# Mutating a nanobody against a Stigmatella LysR-family protein

The target was a LysR-family regulatory helix-turn-helix protein from *Stigmatella*, possibly a single domain of it.

Target sequence: MDLSAFTVVAAEGSFTRAAIKLGMSQSALSHAMKALEQRLGVRLLSRTTRSVAATEAGEELLKTLRPAFEGIDAGLAQLGRRSASP

Starting nanobody, numbered sequentially: QVQLVESGGGLVQPGGSLRLSCAASRSIPPTSLVGWYRQAPGKERESVASHRIFSPPAYADSVKGRFTISRDNAKNTVYLQMNSLKPEDTAVYYCTTQRLSTGEESWGQGTQVTVSS

Predicted structure:
Amino acid sequence: MDLSAFTVVAAEGSFTRAAIKLGMSQSALSHAMKALEQRLGVRLLSRTTRSVAATEAGEELLKTLRPAFEGIDAGLAQLGRRSASP
Amino acid sequence: QVQLVESGGGLVQPGGSLRLSCAASRSIPPTSLVGWYRQAPGKERESVASHRIFSPPAYADSVKGRFTISRDNAKNTVYLQMNSLKPEDTAVYYCTTQRLSTGEESWGQGTQVTVSS
């Protein structure tokens, strides 16, 4: 389940731009997002012919994910400080 | 906002190697996307390599097996090791970061790599 990829897709508003940033093919990214939605039982992204945006459910998930990434960053920074000793 | 400065570019013969460095002004958050892009004269900028935590690094097909992205968090530095260089690798190389929590992007000024006899 690739929550960081979902976050990038929502921020870019474009599967093409997000795929480039993630180093994935556009089809692989699209399949990964469909698999995520299927596993959660909810649509996270709304697509038109040439654009993509988070749904209401997708925006609610992003409200959780953004602080969660901050927490992961803080936690990993703490571990890095412990390991920096000579 | 993180400031990024690339270094390590230069003139090198085909088959040679270079290691690019990207020094950050402060620590790059561990979950940030980090990457290298390049732009040759008259061409669009293209992704070369990208790294995100808990995933294998990704590479453009044209550089797979020759280039390696790595990250030294203690030094706030991202690297691109470039081996078996070819004339078509000639470009300005840019280091980038994107913070996942905010979407904030930072780009360096670029460093020139020229592969020529």

All structures and effects on binding described here were predicted computationally, not measured.

## 1. I53Y and L100G

This variant scored far below the starting design and had no reliable pose. In CDR3, Leu100 had packed against target Ser4 and Phe69, while Ile53 in CDR2 only grazed target Leu76. Glycine lacks a side chain, so lost packing was a plausible cause.

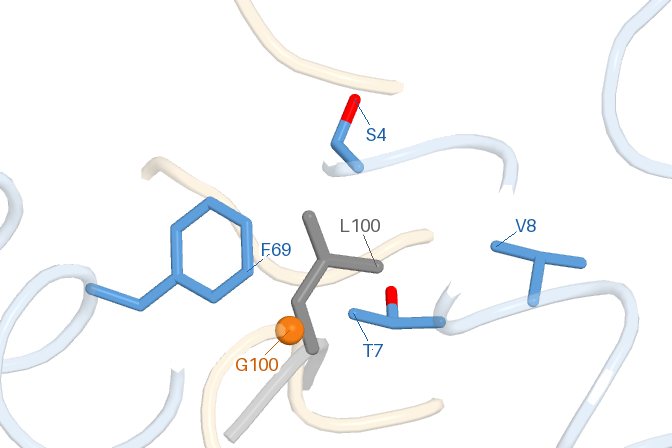
L100G near target Ser4 and Phe69, with the old side chain gray, the new orange and target residues blue. Each close-up shows one of several predicted models, with close polar atoms joined by dashes; some don't hold up in repeat predictions, and the text doesn't count them.

## 2. L33V, S50K and L100M

These mutations scored far below the start. Met100 extended its packing to target Thr7 and Val8, and Lys50 lay against target Lys21, Leu22 and Gly23. In CDR1, however, the shorter Val33 lost target Val8 and only brushed Lys21. That retreat, or the neighbouring positive charges, may have outweighed the gains.

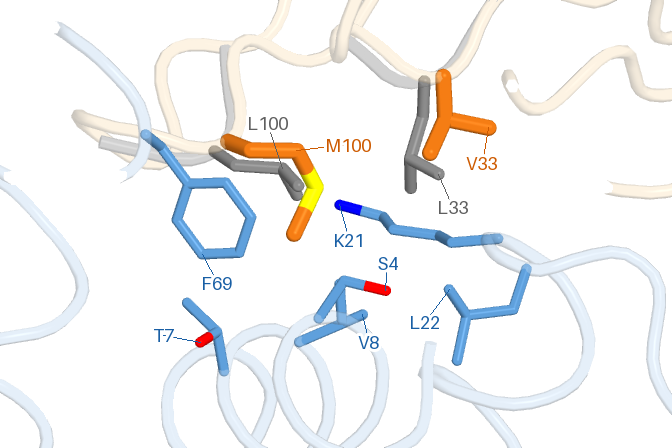
L100M and L33V with target Thr7, Val8, Lys21 and Phe69.

## 3. L100V and S101M

The variant scored below the start. Val100 added target Thr7 to its contacts, and Met101 traded target Glu70 for Thr7 and Phe69. Binder Gln98 lost its hydrogen bond to target Lys21, suggesting that the larger residue at 101 rearranged CDR3.

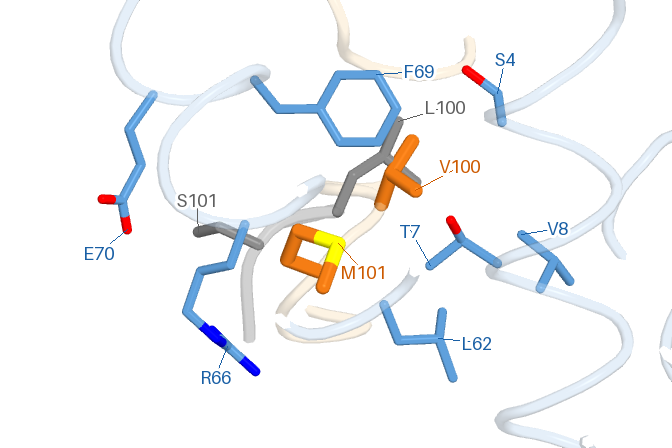
S101M and L100V with target Thr7, Arg66, Phe69 and Glu70.

## 4. L33I, R52Y and L100T

This combination scored far below the start, without a dependable pose. In CDR2, Arg52 had formed a salt bridge with target Asp2, which tyrosine could not reproduce, and Thr100 was smaller and more polar than leucine. Their effects could not be separated from that of Ile33.

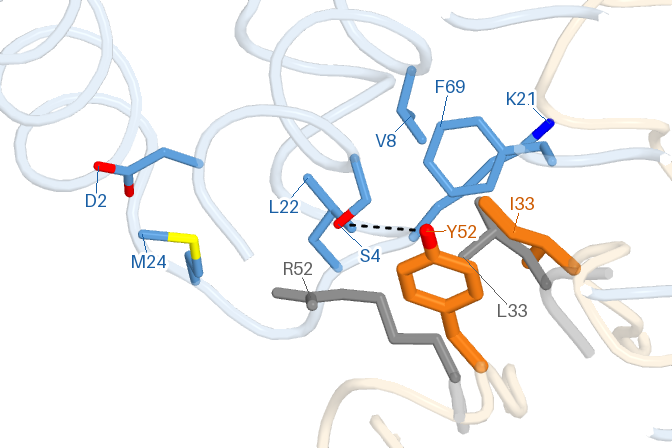
R52Y and L33I with target Asp2, Ser4, Val8 and Lys21.

## 5. P29H and S101K

The pair scored far below the start, and its placement was uncertain. CDR1's Pro29 had rested on target Asp73, and Ser101 on target Arg66 and Glu70. Losing proline may have loosened the loop, while lysine risked repulsion from that arginine.

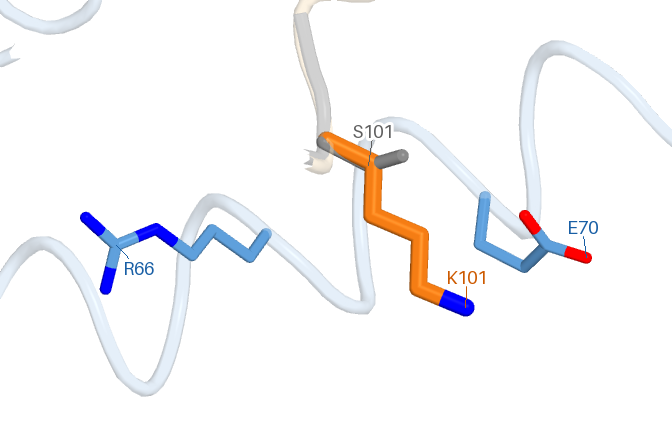
S101K beside target Arg66 and Glu70.

## 6. T31V, S101I and E105Y

Scoring far below the start, this variant yielded no trustworthy complex. Valine lacked the hydroxyl with which Thr31 could hydrogen-bond to target Asp73, and tyrosine lacked the charge pairing Glu105 with target Lys21. Either loss, or the bulkier Ile101, could have contributed.

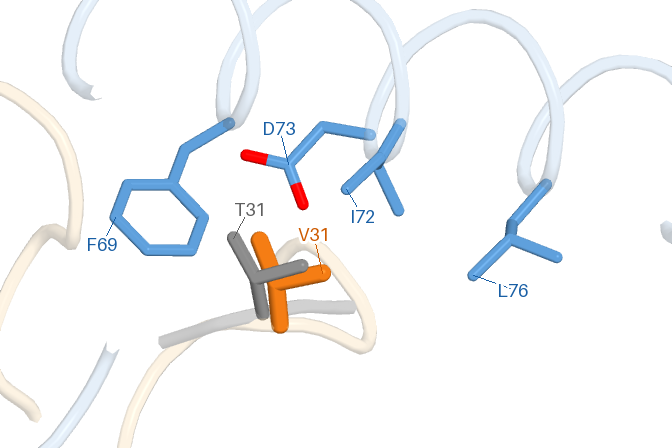
T31V near target Phe69, Ile72 and Asp73, laid onto the earlier design's pose.

## 7. P30D and R52H

These changes scored below the start. Asp30 still packed on target Leu76 and made a backbone hydrogen bond to Asp73, but brought like charges together. His52 made no stable contact, giving up arginine's links to target Asp2, Ser4 and Leu22.

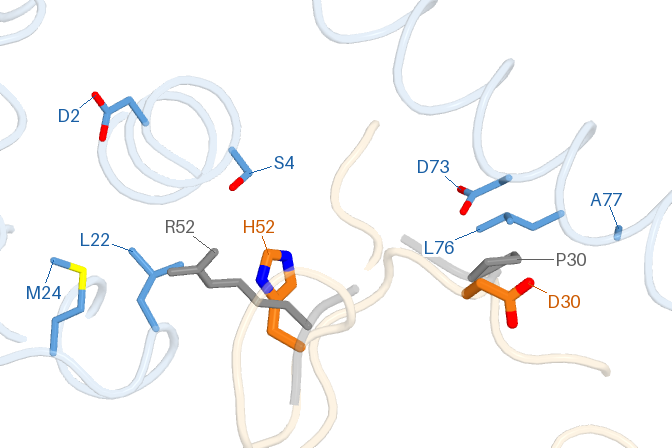
R52H and P30D with target Asp2, Ser4, Asp73 and Leu76.

## 8. P29S and A58L

The variant scored below the start. Ser29 gained a hydrogen bond to target Asp73, and CDR2's Leu58 touched target Met24 instead of Gly23. Binder Gln98 lost its hydrogen bond to target Lys21, perhaps because the larger leucine shifted the nanobody.

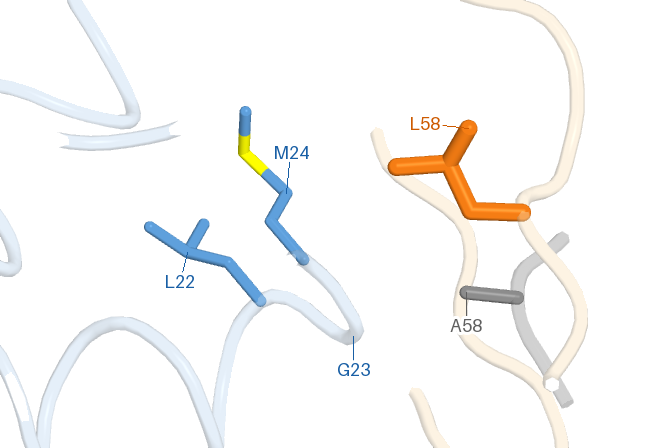
A58L beside target Gly23 and Met24.

## 9. I53H and S101M

This pair scored far below the start and could not be placed reliably. It made the peripheral binder residue 53 more polar and again enlarged residue 101. Crowding near target Arg66 and Glu70 was possible but unconfirmed.

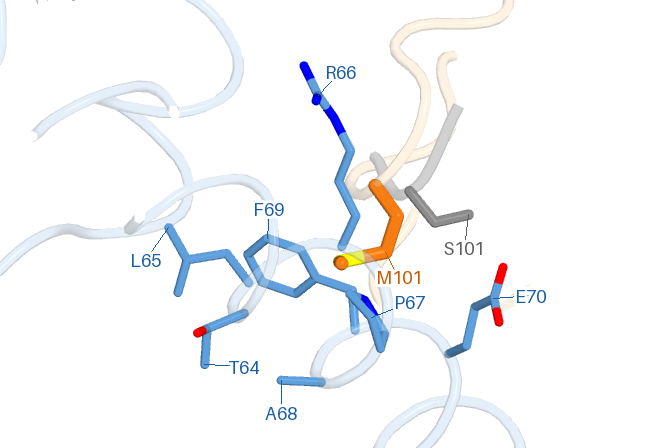
S101M near target Arg66, Phe69 and Glu70, laid onto the earlier design's pose.

## 10. R52G and S101Q

The result scored far below the start, with no convincing pose. Gly52 removed the side chain that had reached target Asp2, and Gln101 was another bulkier substitute for serine. Their shares of the decline were unresolved.

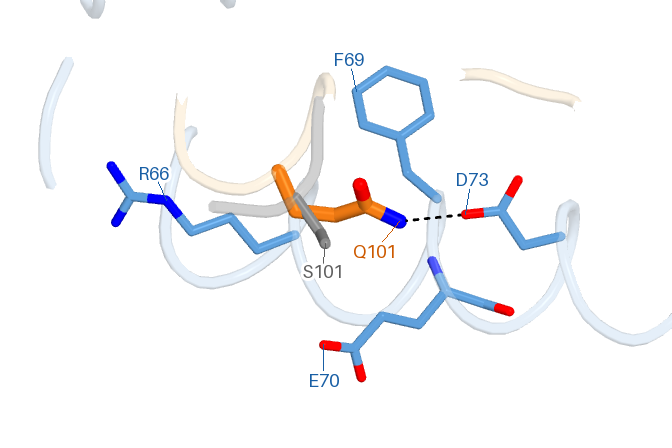
S101Q near target Arg66, Phe69 and Glu70.

## 11. S55R and Q98L

This variant scored above the start and became the best design so far. In CDR2, Ser55 had lacked a stable contact, whereas Arg55 formed a salt bridge with target Asp2. Leu98 exchanged glutamine's hydrogen bond to target Lys21 for packing on the helical Val8. Both the charge pair and the nonpolar contact plausibly helped, and both mutations were kept.

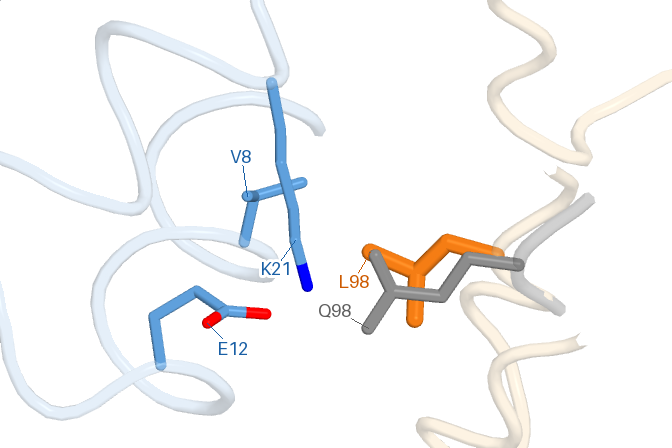
Q98L with target Val8, Glu12 and Lys21.

## 12. T31S, S32Y and R52I

Together these scored far below the best design so far. Ser31 preserved the hydrogen bonds to target Asp73 but, lacking threonine's methyl group, lost packing on target Ile72 and Asp73. Tyr32 made no lasting contact, and Ile52 touched target Ser4 and Leu22 without arginine's polar bonds.

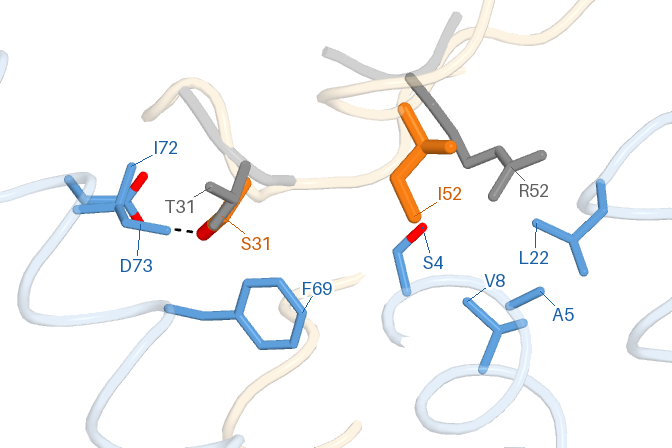
T31S and R52I with target Ser4, Leu22, Ile72 and Asp73.

## 13. L33I, R52S and L100M

The variant scored above the best design so far and replaced it, carrying all three mutations forward. Ile33 reached target Val8 as well as Lys21, and Met100 added target Thr7 and Val8 to Ser4 and Phe69. Ser52 made no stable contact, and binder Arg55 left target Asp2 for Leu22 and Met24. Binder Ser50 gained a hydrogen bond to the backbone of target Lys21.

Fuller nonpolar packing apparently compensated for lost salt bridges. L33I and L100M had each appeared in poorer variants, so context probably mattered.

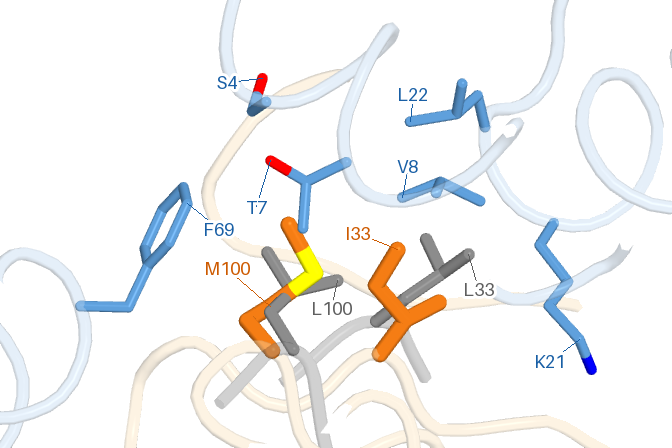
L100M and L33I with target Thr7, Val8, Lys21 and Phe69.

## 14. P29R and T31N

These CDR1 mutations scored far below the best design so far. Arg29 packed on target Asp73 without forming a salt bridge. Asn31 added a hydrogen bond to the backbone of target Phe69 but lost Ile72, suggesting that polar bonding could not replace threonine's fit.

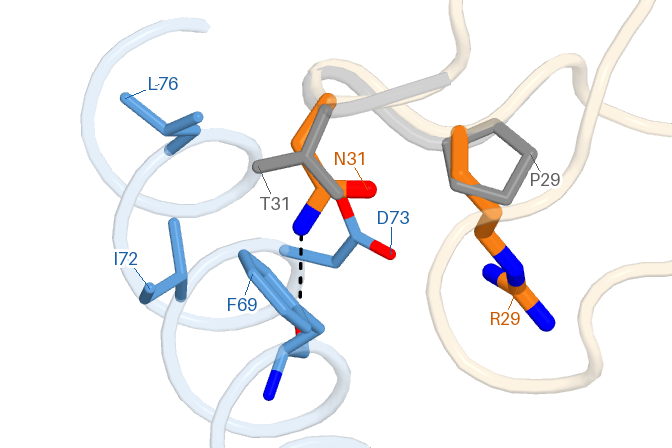
T31N and P29R with target Phe69, Ile72 and Asp73.

## 15. S50D and F54M

This CDR2 pair scored far below the best design so far. Asp50 lost serine's hydrogen bond to the backbone of target Lys21, probably because a carboxylate cannot donate one. Met54 only skimmed target Ser4 and Phe69, where the aromatic ring had packed.

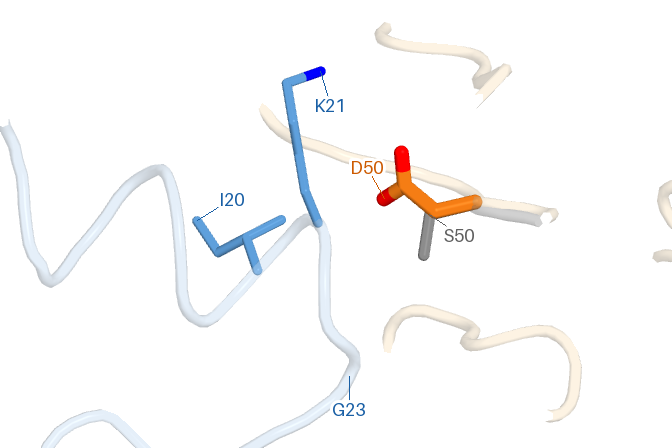
S50D beside target Ile20, Lys21 and Gly23.

## 16. S50D and L98I

The variant scored far below the best design so far. Asp50 again lost the backbone hydrogen bond. Ile98 touched target Lys21 instead of Val8 and Ala11, perhaps because branching near the backbone redirected its side chain.

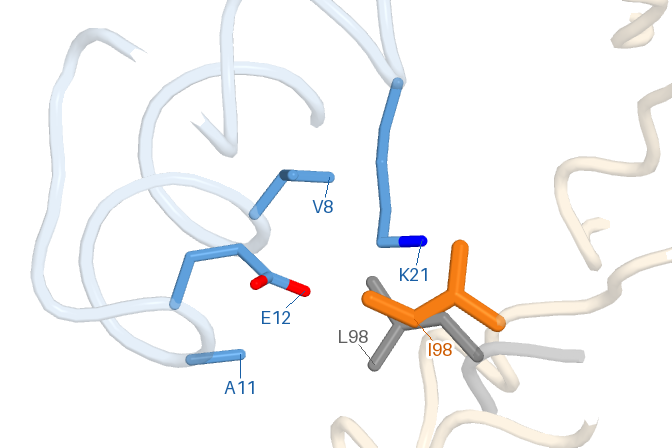
L98I with target Val8, Ala11 and Lys21.

## 17. R55L, L98F and M100L

This set scored below the best design so far. Phe98 retained target Val8 and Ala11 and added Lys21, but Leu100 kept only target Phe69. Leu55 gained target Met1 while losing the hydrogen bond to the backbone of target Leu22. The losses seemingly outweighed the added packing.

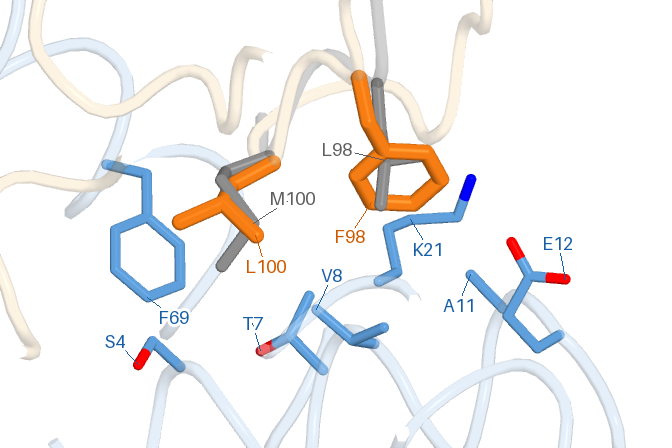
M100L and L98F with target Val8, Ala11, Lys21 and Phe69.

## 18. P30N and R55F

The pair scored far below the best design so far. Asn30 replaced proline's packing on target Asp73 with a backbone hydrogen bond. Phe55 reached target Met1 and Ala5 but lost Met24 and the bond to Leu22's backbone, which a nonpolar ring could not supply.

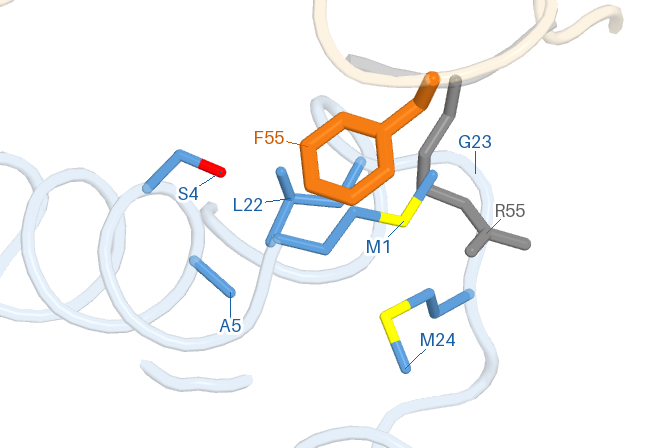
R55F with target Met1, Ala5, Leu22 and Met24.

## 19. L98I and R99V

This variant scored below the best design so far. Neither arginine nor valine at binder position 99 held a stable contact. Ile98 again left target Val8 and Ala11, and binder Ile33 and Ser50 lost target Lys21, making L98I the likelier cause.

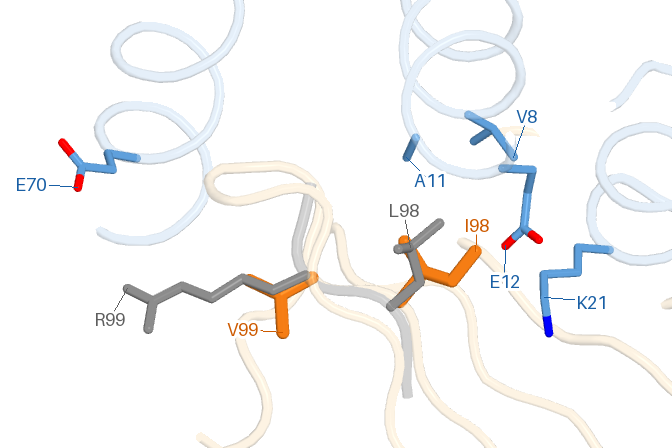
L98I and R99V with target Val8, Ala11, Lys21 and Glu70.

## What the predictions favored

Variant 13 was the best overall. Carrying L33I, R52S, S55R, Q98L and L100M, it scored far above the start and had a confidently predicted interface.

Final sequence: QVQLVESGGGLVQPGGSLRLSCAASRSIPPTSIVGWYRQAPGKERESVASHSIFRPPAYADSVKGRFTISRDNAKNTVYLQMNSLKPEDTAVYYCTTLRMSTGEESWGQGTQVTVSS

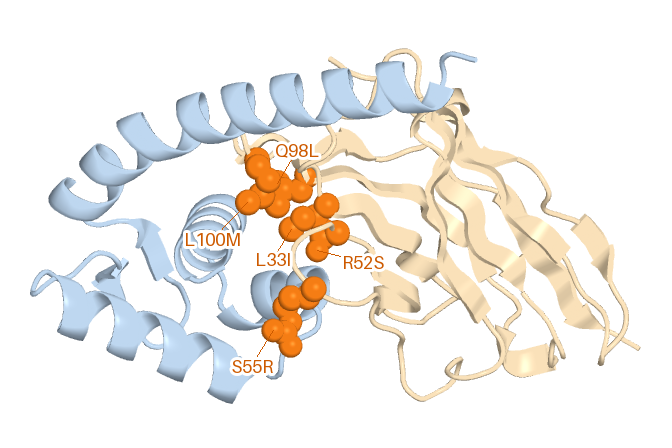
The final complex, with the target pale blue, the binder pale orange and mutated side chains as orange spheres.

Because mutations were always combined, individual preferences remained inferences. The predictions favored nonpolar side chains over the target's helical surface: binder Ile33, Leu98 and Met100 around target Val8, and binder Phe54 alongside Met100 on target Ser4 and Phe69. In CDR1, they favored Pro29, Pro30 and Thr31 against target Asp73, with threonine supplying both hydrogen bonding and packing on target Ile72.

The preferred polar partners were Ser50 and Arg55, donating hydrogen bonds to the backbone of target Lys21 and Leu22. Binder Tyr37 and Glu105 also engaged target Lys21. Salt bridges to target Asp2 appeared dispensable.

The predictions discouraged replacing the CDR1 prolines or Thr31, enlarging Ser101, and placing aspartate at binder position 50, isoleucine at 98 or a nonpolar residue at 55.